# Designing a Minibinder Against a Twinfilin Surface

## The site and the starting design

The most distinctive residue of this site is a methionine on a target helix, a long nonpolar side chain with charged neighbors on either side. The target is a twinfilin-1-like protein from the pufferfish Takifugu, and the sequence used may be only one domain of it. Twinfilins are actin-binding proteins.

Target sequence: MFKGMDVPVGQELKDLFAKFFNGDKYGVIKITIQENELWAGSFKEFTESRDQDIESAVLPLLDDDASCYILYRLGFPGSGYYLWVYLCWVPVQISKGEKMMYLSSRAKLREEFGSGFIFREFNPETKEEVVSGFESILADWQRKNGRS

The binder is a small helical protein of 72 residues.

Starting design: RRRRRRRREIEALLREFYQLWEDFDSGDSGEDRALFRAFFSYMLYLASSDDFDPDAVRDAIEILRRVFFRDR

Modelled complex:
């Protein structure tokens, strides 16, 4: 039986999501699948709002030989809640099985996090694509939110 | 009508699945064939459910194209 679409969200990750909605300190979450369960493999708290530098906040979390998810918090648009960028990192070096597991589990994680909080998704295979994808998404976000 | 529309959607998705199978080349790895077959079988199982969601099955088709075919 293929397990990618049945991967449960671990309780620790659910608790972490609840914590992130209530705090200003959490800017990026790295999530992995461990032992057939979605885990917060690590997460980064921004101690300052030194924020928008993708090269320092996101790229160090990406391994060339392992897949992961990243949830990256965008600035507050004044709507009463934060919006996030959701990426599924599928580097070219990983096995087809790992790639399928992560791609197919995107929907379960999106549902648990709350799809209404996600501004954009993308599934980069290279760090160059991560940077260019974020740049495009951030430009769109700034345009829609009046450059506040 | 809901049942007739659901049947047509299932039939269209099955045709797309079978086309992917005909196009699939496992020459490099028996593991690739096993993985493709396992995922394909799971999607057929989901397509037979009472709560069939064609968007989920379409996403599954896109995943197969991305993983196993050069022209995603």
């Amino acid at each position: 039986m293929f397990k990618g679409m049945d991967v449960p969200v671990g309780q620790e990750l659910k608790d972490l999501f609840a914590k992130f909605f209530n705090g200003d300190k959490y800017g990026v979450i790295k999530i992995t699948i461990q032992e057939n369960e979605l885990w917060a493999g690590s997460f980064k708290e921004f101690t300052e709002s030194r924020d928008q530098d993708i090269e320092s906040a996101v790229l160090p979390l990406l391994d060339d030989d392992a897949s992961c998810y990243i949830l990256y918090r965008l600035g507050f648009p004044g709507s009463g809640y934060y919006l996030w960028v959701y990426l599924c990192w599928v580097p070219v070096q990983i096995s087809k099985g790992e790639k399928m597991m992560y791609l197919s589990s995107r929907a379960k994680l999106r549902e648990e996090f709350g799809s209404g909080f996600i501004f954009r998704e993308f599934n980069p295979e290279t760090k160059e694509e991560v940077v260019s994808g974020f740049e495009s998404i951030l430009a769109d976000w700034q345009r829609k939110n009046g450059r506040s | 009508r809901r049942r007739r529309r659901r049947r047509r959607e299932i039939e269209a998705l099955l045709r797309e699945f079978y086309q992917l199978w005909e196009d699939f080349d496992s020459g490099d790895s028996g593991e690739d064939r096993a993985l493709f077959r396992a995922f394909f079988s799971y999607m057929l199982y989901l397509a037979s459910s009472d709560d069939f969601d064609p968007d989920a099955v379409r996403d599954a088709i896109e995943i197969l194209r991305r993983v196993f075919f050069r022209d995603r």

Every structure and every binding effect described here was computed by a model that judged the interface; nothing was measured in a laboratory.

The methionine is the target's Met100. In the starting design it met the binder's Leu35 and Phe39 from helix 2, and Ile63, Val67 and Phe68 from helix 3. Helix 2 also faced a target loop running from Phe2 to Asp6, where the binder's Tyr42 packed against Met5 and hydrogen-bonded to Asp6. Around this nonpolar center lay charged pairs: the binder's Asp32 with the target's Lys96, Asp59 with Arg106, and Arg66 with Glu125.

## The binder's tail and the middle of helix 3

The first mutant carried p.Arg72Ile, at the end of the binder's tail. It was predicted to bind about as tightly as the starting design, which remained the best design so far. Neither arginine nor isoleucine made a steady contact with the target. A residue that touches nothing can often change without much effect, and that probably applied here.

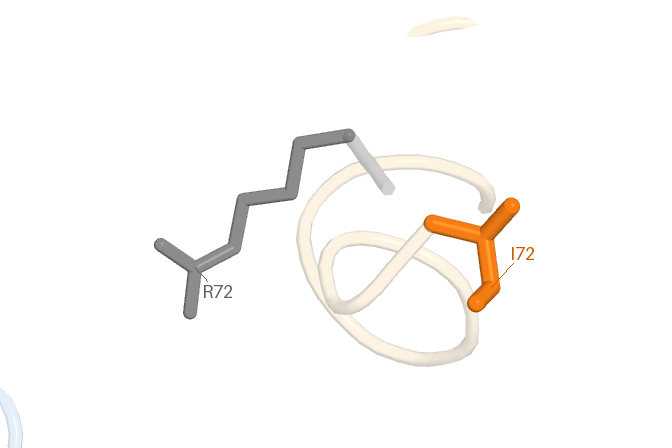
Close-up of p.Arg72Ile, with the old side chain in gray and the new one in orange; no target residue, which would be blue, is close enough to be drawn. Throughout, dashed lines are the polar contacts of just the one model drawn; some don't hold up in repeat predictions, and the text doesn't count them.

The next mutant had p.Ile63Met, in the middle of helix 3. Its predicted binding was weaker, and the replacement was dropped. Ile63 had packed against the target's Met100, Leu103 and Ser104, whereas the model could not place the new methionine with confidence. Since methionine is also nonpolar, the pocket seemed to suit the particular shape of isoleucine, not just its greasy character.

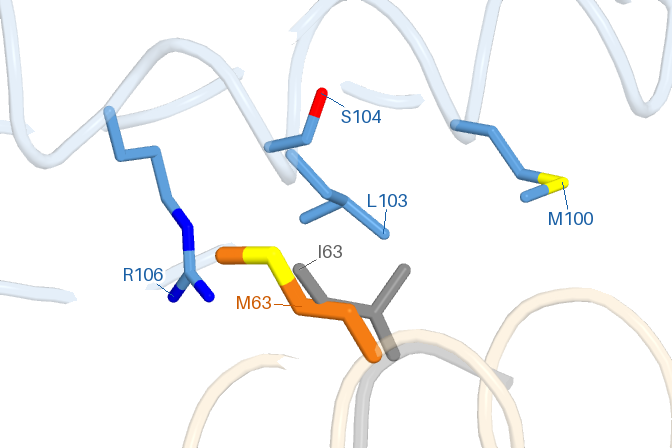
Close-up of p.Ile63Met, with the target's Met100, Leu103, Ser104 and Arg106.

p.Arg72Glu returned to the tail, this time reversing the charge. The mutant was predicted to bind with nearly unchanged strength, so the best design so far stayed as it was. Glutamate, like arginine, found no steady partner on the target, and the charge at this position appeared to matter little.

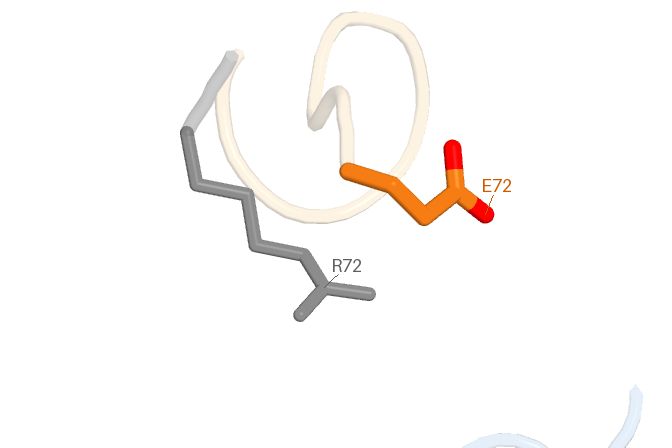
Close-up of p.Arg72Glu, with no target residue close enough to be drawn.

In p.Ile63Gln, a polar side chain took the place of isoleucine on helix 3. This mutant, too, was expected to bind more weakly, and it was not kept. The packing against the target's Met100, Leu103 and Ser104 gave way to a side chain with no reliable position. Glutamine's polar end was probably a poor match for the nonpolar methionine and leucine.

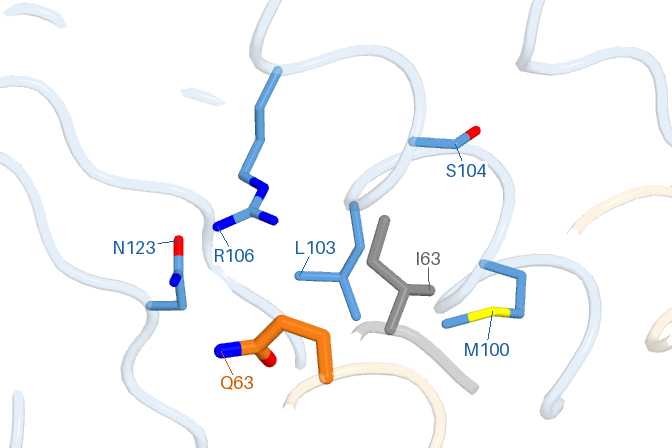
Close-up of p.Ile63Gln, with the target's Met100, Leu103, Ser104, Arg106 and Asn123.

## The far end of helix 2 and the loop before it

p.Leu46Lys changed a residue near the end of helix 2. The mutant was predicted to bind more tightly and became the best design so far. Leu46 had only grazed the target's Met5; Lys46 came just within reach of Asp6 instead. The contact was slight, but a positive charge near a negative one is favorable, which may account for the gain.

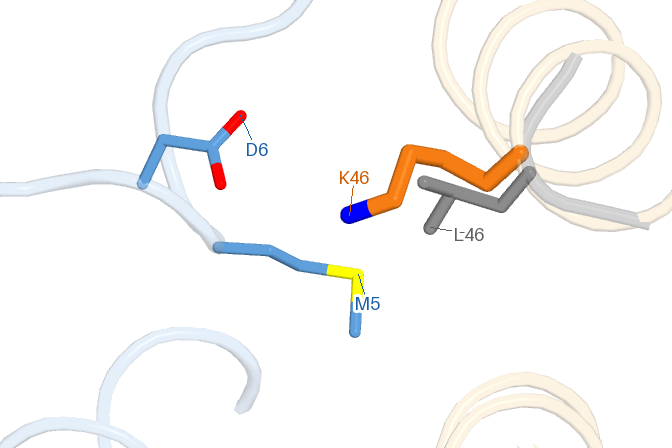
Close-up of p.Leu46Lys, with the target's Met5 and Asp6.

With Lys46 in place, p.Asp25Asn was tried in the loop before helix 2. Weaker binding was predicted, and Asp25 was retained. Neither side chain made a steady contact with the target, so the contacts do not explain the loss.

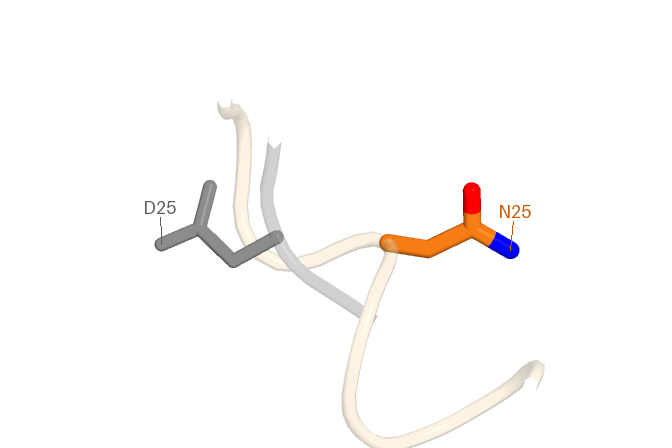
Close-up of p.Asp25Asn, with no target residue close enough to be drawn.

## The charged edge of helix 3

p.Arg70Lys exchanged one positive side chain for another just beyond helix 3. Predicted binding was about the same, and the best design so far kept its arginine. Both side chains formed a salt bridge with the target's Glu125. The positive charge they share was probably what counted.

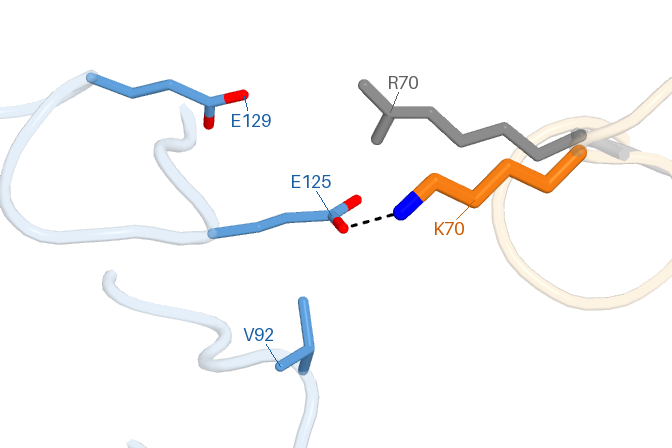
Close-up of p.Arg70Lys, with the target's Val92, Glu125 and Glu129.

The p.Arg66His mutant altered a neighbor on helix 3 that faced the same glutamate. It was predicted to bind more weakly and was set aside. Arg66 had packed on the target's Leu103, hydrogen-bonded to the backbone of Asn123 and formed a salt bridge with Glu125. His66 kept the packing and a hydrogen bond to Glu125 but lost the rest, and the binder's Val67 lost its contact with the target's Lys99. Histidine is shorter than arginine and mostly uncharged at neutral pH, a likely reason for the poorer result.

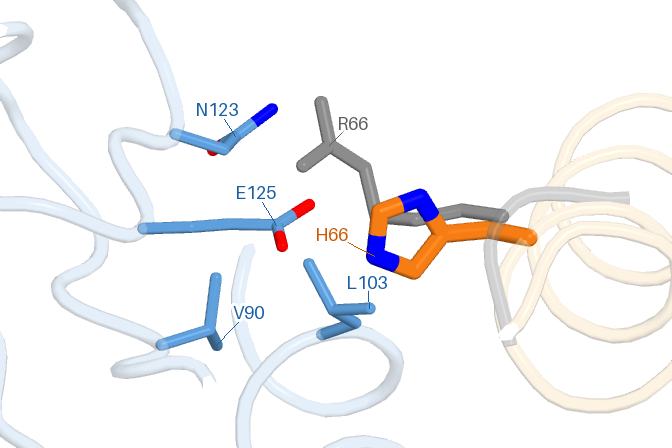
Close-up of p.Arg66His, with the target's Val90, Leu103, Asn123 and Glu125.

p.Glu62Gln removed a negative charge from helix 3. The mutant was predicted to bind about as well as before, so nothing was carried forward. Glu62 had formed a salt bridge with the target's Arg106, and Gln62 made no steady contact at all. That bridge apparently contributed little to the predicted strength.

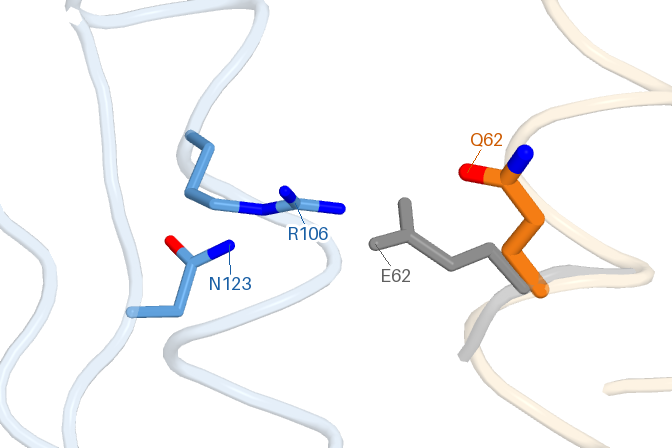
Close-up of p.Glu62Gln, with the target's Arg106 and Asn123.

## Helix 2 against the target's Phe2 to Asp6 loop

Two replacements came together in the next mutant, p.Ser26Arg and p.Phe39Tyr. It was predicted to bind more weakly, and neither was kept. Position 26 touched nothing before or after. Phe39 had packed on the target's Phe2, Met5 and Met100; Tyr39 lost Phe2, while the binder's Leu35 lost Met100. Tyrosine's added hydroxyl may have fitted poorly among these nonpolar residues, but this mutant alone could not divide the loss between its two replacements.

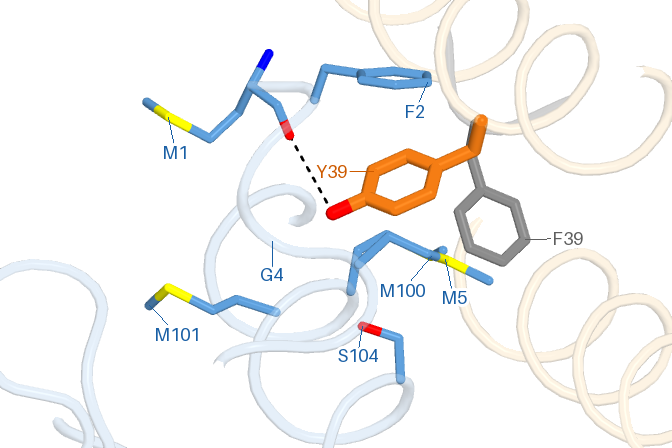
Close-up of p.Phe39Tyr, with the target's Met1, Phe2, Gly4, Met5, Met100, Met101 and Ser104.

Another pair followed on helix 2, p.Tyr42Lys with p.Leu44Val. Tighter binding was predicted, and both replacements entered the best design so far. Tyr42 had packed on the target's Met5 and hydrogen-bonded to Asp6. Lys42 still packed on Met5, formed a salt bridge with Asp6 and added hydrogen bonds to the backbone of Phe2 and Gly4. Position 44 had no steady contact either way, and the binder's Lys46 now packed on Met5. The new charge opposite Asp6 is the plainest candidate for the gain, though the two replacements were not separated here.

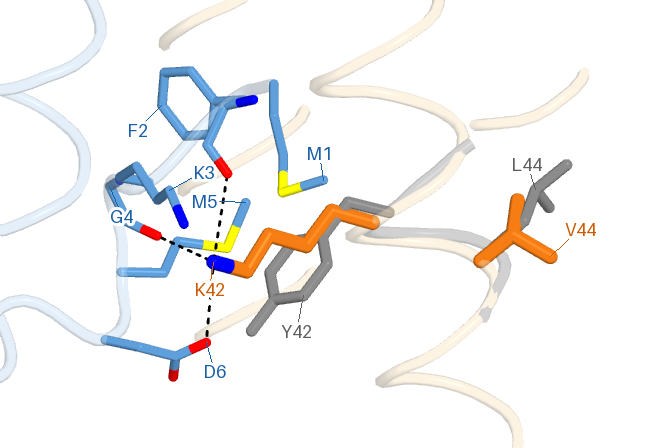
Close-up of p.Tyr42Lys and p.Leu44Val, with the target's Met1, Phe2, Lys3, Gly4, Met5 and Asp6.

p.Phe39Tyr was then made alone, on the improved design. The mutant was predicted to bind more weakly, so Phe39 stayed. This showed that the tyrosine was enough to cause a loss without any change at position 26. Tyr39 packed on the same target residues as Phe39 had, namely Phe2, Met5 and Met100, so the contacts themselves do not account for the result. The cost of placing a polar hydroxyl in nonpolar surroundings remains a reasonable inference.

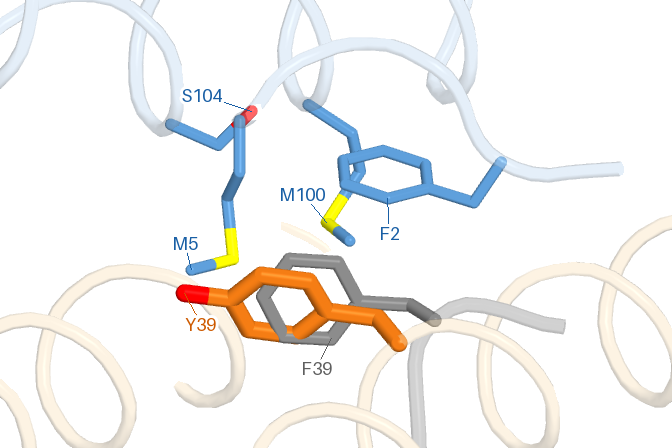
Close-up of p.Phe39Tyr, with the target's Phe2, Met5, Met100 and Ser104.

## Helix 3 over Met100, Leu103 and Ser104

p.Ile63Leu tested the closest relative of isoleucine. Its predicted binding was far weaker, and it was rejected. Leucine has the same number of carbons and is just as nonpolar, yet the model found no confident placement for it where Ile63 had packed on the target's Met100, Leu103 and Ser104. Shape again seemed to be the issue, because greasiness and size had hardly changed.

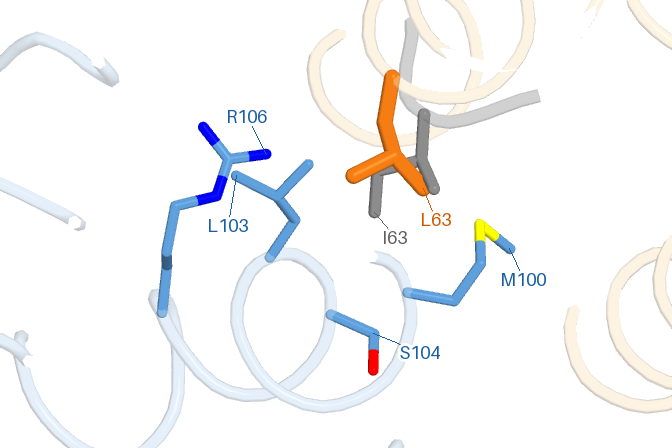
Close-up of p.Ile63Leu, with the target's Met100, Leu103, Ser104 and Arg106.

The following mutant joined p.Ala38Ile on helix 2 to p.Ile63Met on helix 3. It was expected to bind much more weakly, and the best design so far was unchanged. Ala38 had packed on the target's Phe2, and Ile63 on Met100, Leu103 and Ser104; neither new side chain could be placed with confidence. Methionine at position 63 had already been unfavorable alone. The larger side chain at position 38 may have crowded its surroundings, but its share of the loss is unknown.

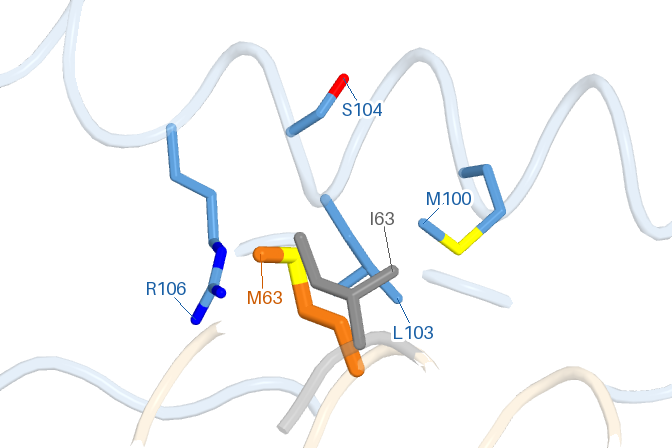
Close-up of p.Ile63Met, with the target's Met100, Leu103, Ser104 and Arg106.

## Helix 2, from its outer face to Met5

p.Tyr45Arg lay on helix 2, away from the target. The mutant was predicted to bind more tightly, and Arg45 was carried forward. Neither tyrosine nor arginine made a steady contact with the target, so the contacts offer no explanation for the improvement.

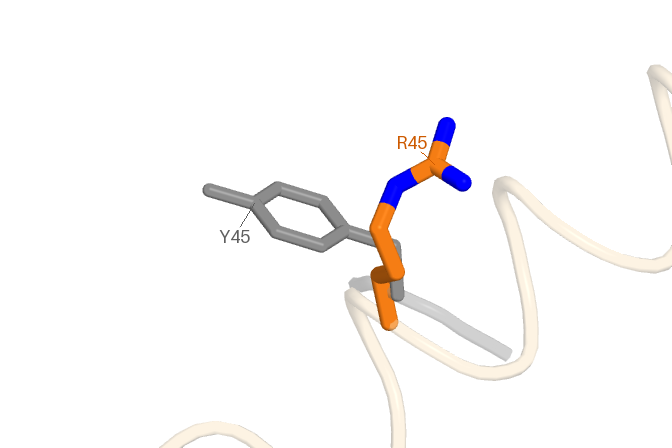
Close-up of p.Tyr45Arg, with no target residue close enough to be drawn.

Next came p.Phe39Tyr combined with p.Lys42Tyr, the second restoring the original residue at position 42. Far weaker binding was predicted, and the pair was discarded. Tyr39 lost the target's Phe2. Tyr42 packed on Met5 and Asp6 and hydrogen-bonded to Asp6, but the salt bridge and the hydrogen bonds to the backbone of Phe2 and Gly4 were gone. Nearby, the binder's Ala38 lost Phe2, and Lys46 lost both its packing on Met5 and its salt bridge with Asp6. The missing positive charge at position 42 probably hurt, though the pair does not show how much each replacement cost.

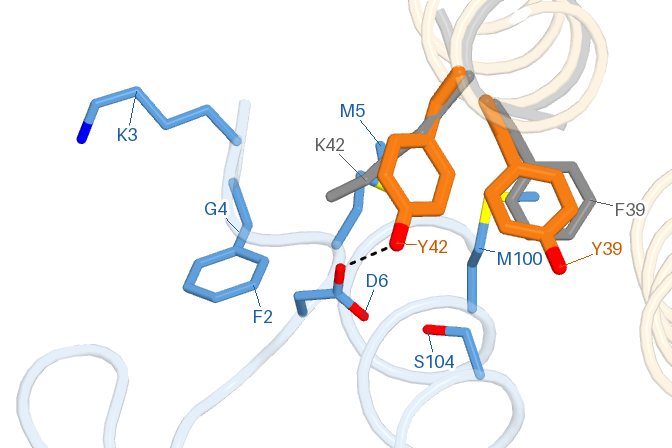
Close-up of p.Lys42Tyr and p.Phe39Tyr, with the target's Phe2, Lys3, Gly4, Met5, Asp6, Met100 and Ser104.

p.Lys42Tyr was also made alone. It, too, was predicted to bind far more weakly, and Lys42 was retained. Tyr42 kept only its packing on the target's Met5, losing contact with Phe2, the backbone hydrogen bonds and the salt bridge with Asp6. Lys46 also lost its packing on Met5. Tyrosine carries no positive charge to pair with Asp6, a simple and likely reason for the large loss.

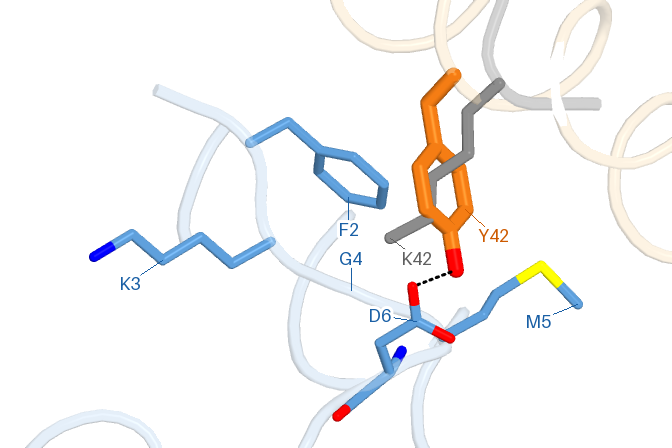
Close-up of p.Lys42Tyr, with the target's Phe2, Lys3, Gly4, Met5 and Asp6.

In the next mutant, p.Phe39Tyr was paired with p.Met43Leu. Its predicted binding was much weaker, and both original residues stayed. Tyr39 kept Phe39's target contacts, but Leu43 lost the packing that Met43 had made on the target's Met5. Elsewhere, the binder's Asp28 gained a salt bridge with Lys96, while Lys42 lost its hydrogen bond to the backbone of Gly4 and Asp59 its salt bridge with Arg106. Leucine's shorter side chain may have failed to reach Met5. Tyrosine at position 39 had been unfavorable alone, so the separate effect of position 43 remains open.

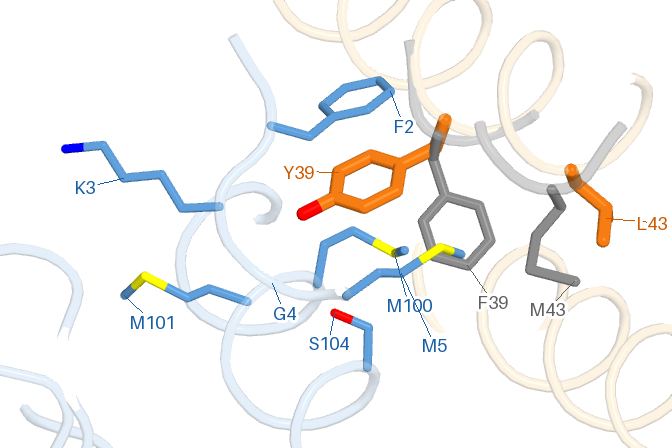
Close-up of p.Phe39Tyr and p.Met43Leu, with the target's Phe2, Lys3, Gly4, Met5, Met100, Met101 and Ser104.

## Helix 3 beside Lys96 and Lys99

p.Val67Thr placed a hydroxyl on helix 3 next to the central methionine. The mutant was predicted to bind far more weakly, and Val67 was kept. Thr67 still packed on the target's Lys96 and Met100 but lost Lys99. Farther away, the binder's Ala38 lost Phe2, Lys42 its hydrogen bond to the backbone of Gly4, and Lys46 its salt bridge with Asp6. Threonine is close to valine in size but more polar, so polarity was the likelier problem.

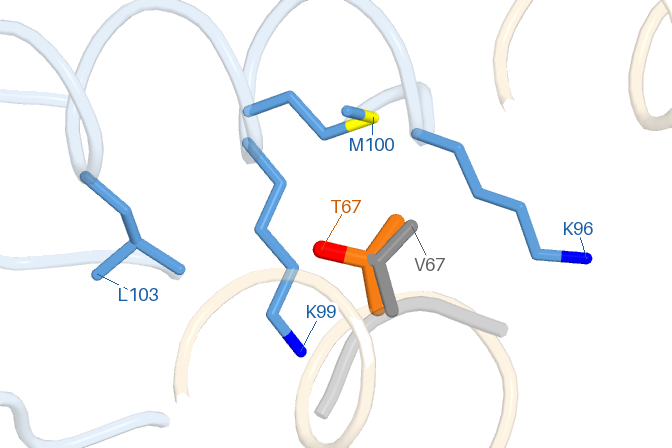
Close-up of p.Val67Thr, with the target's Lys96, Lys99, Met100 and Leu103.

## The best design

The best design combined p.Tyr42Lys, p.Leu44Val, p.Tyr45Arg and p.Leu46Lys, and was predicted to bind far more tightly than the starting design. In its modelled interface, Lys42 and Lys46 both formed salt bridges with the target's Asp6, while the nonpolar packing around Met100 was largely preserved.

Best design: RRRRRRRREIEALLREFYQLWEDFDSGDSGEDRALFRAFFSKMVRKASSDDFDPDAVRDAIEILRRVFFRDR

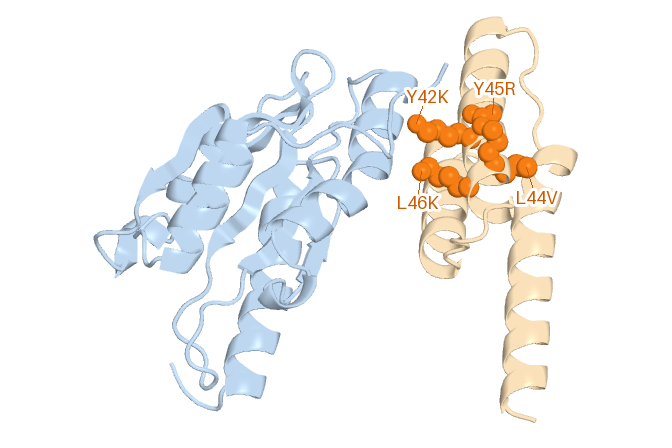
The whole final complex, with the target in pale blue, the binder in pale orange and the side chains that differ from the start as orange spheres.

## What this target wants from a binder

The predictions favored a nonpolar center with charges placed around it. Against the target's Met100, Leu103 and Ser104, position 63 called for isoleucine: methionine, glutamine and leucine all did worse, so nonpolar character alone was not enough. Position 39 favored phenylalanine over tyrosine, both alone and in company. Position 67 favored valine over threonine. A polar group is best avoided at these three positions.

Opposite the target's Asp6, the predictions favored lysine at positions 42 and 46. The gain at 46 came from a single replacement. The gain at 42 arrived together with valine at 44, but restoring tyrosine at 42 alone brought a large loss, which supports the lysine itself. The contribution of Val44 was never isolated.

Near the target's Glu125, position 66 favored arginine over histidine, whereas position 70 accepted either arginine or lysine. Positions 62 and 72 tolerated the changes tried, so they offer some freedom.

Some lessons are less certain. Keeping alanine at 38 and methionine at 43 is prudent, but changes there were tested only alongside others already unfavorable alone. Aspartate at 25 and arginine at 45 were favored without any contact to explain why. Leu35, Phe68, Asp32 and Asp59 also sat in the final modelled interface, but they were never varied, so their importance is inferred from contacts alone.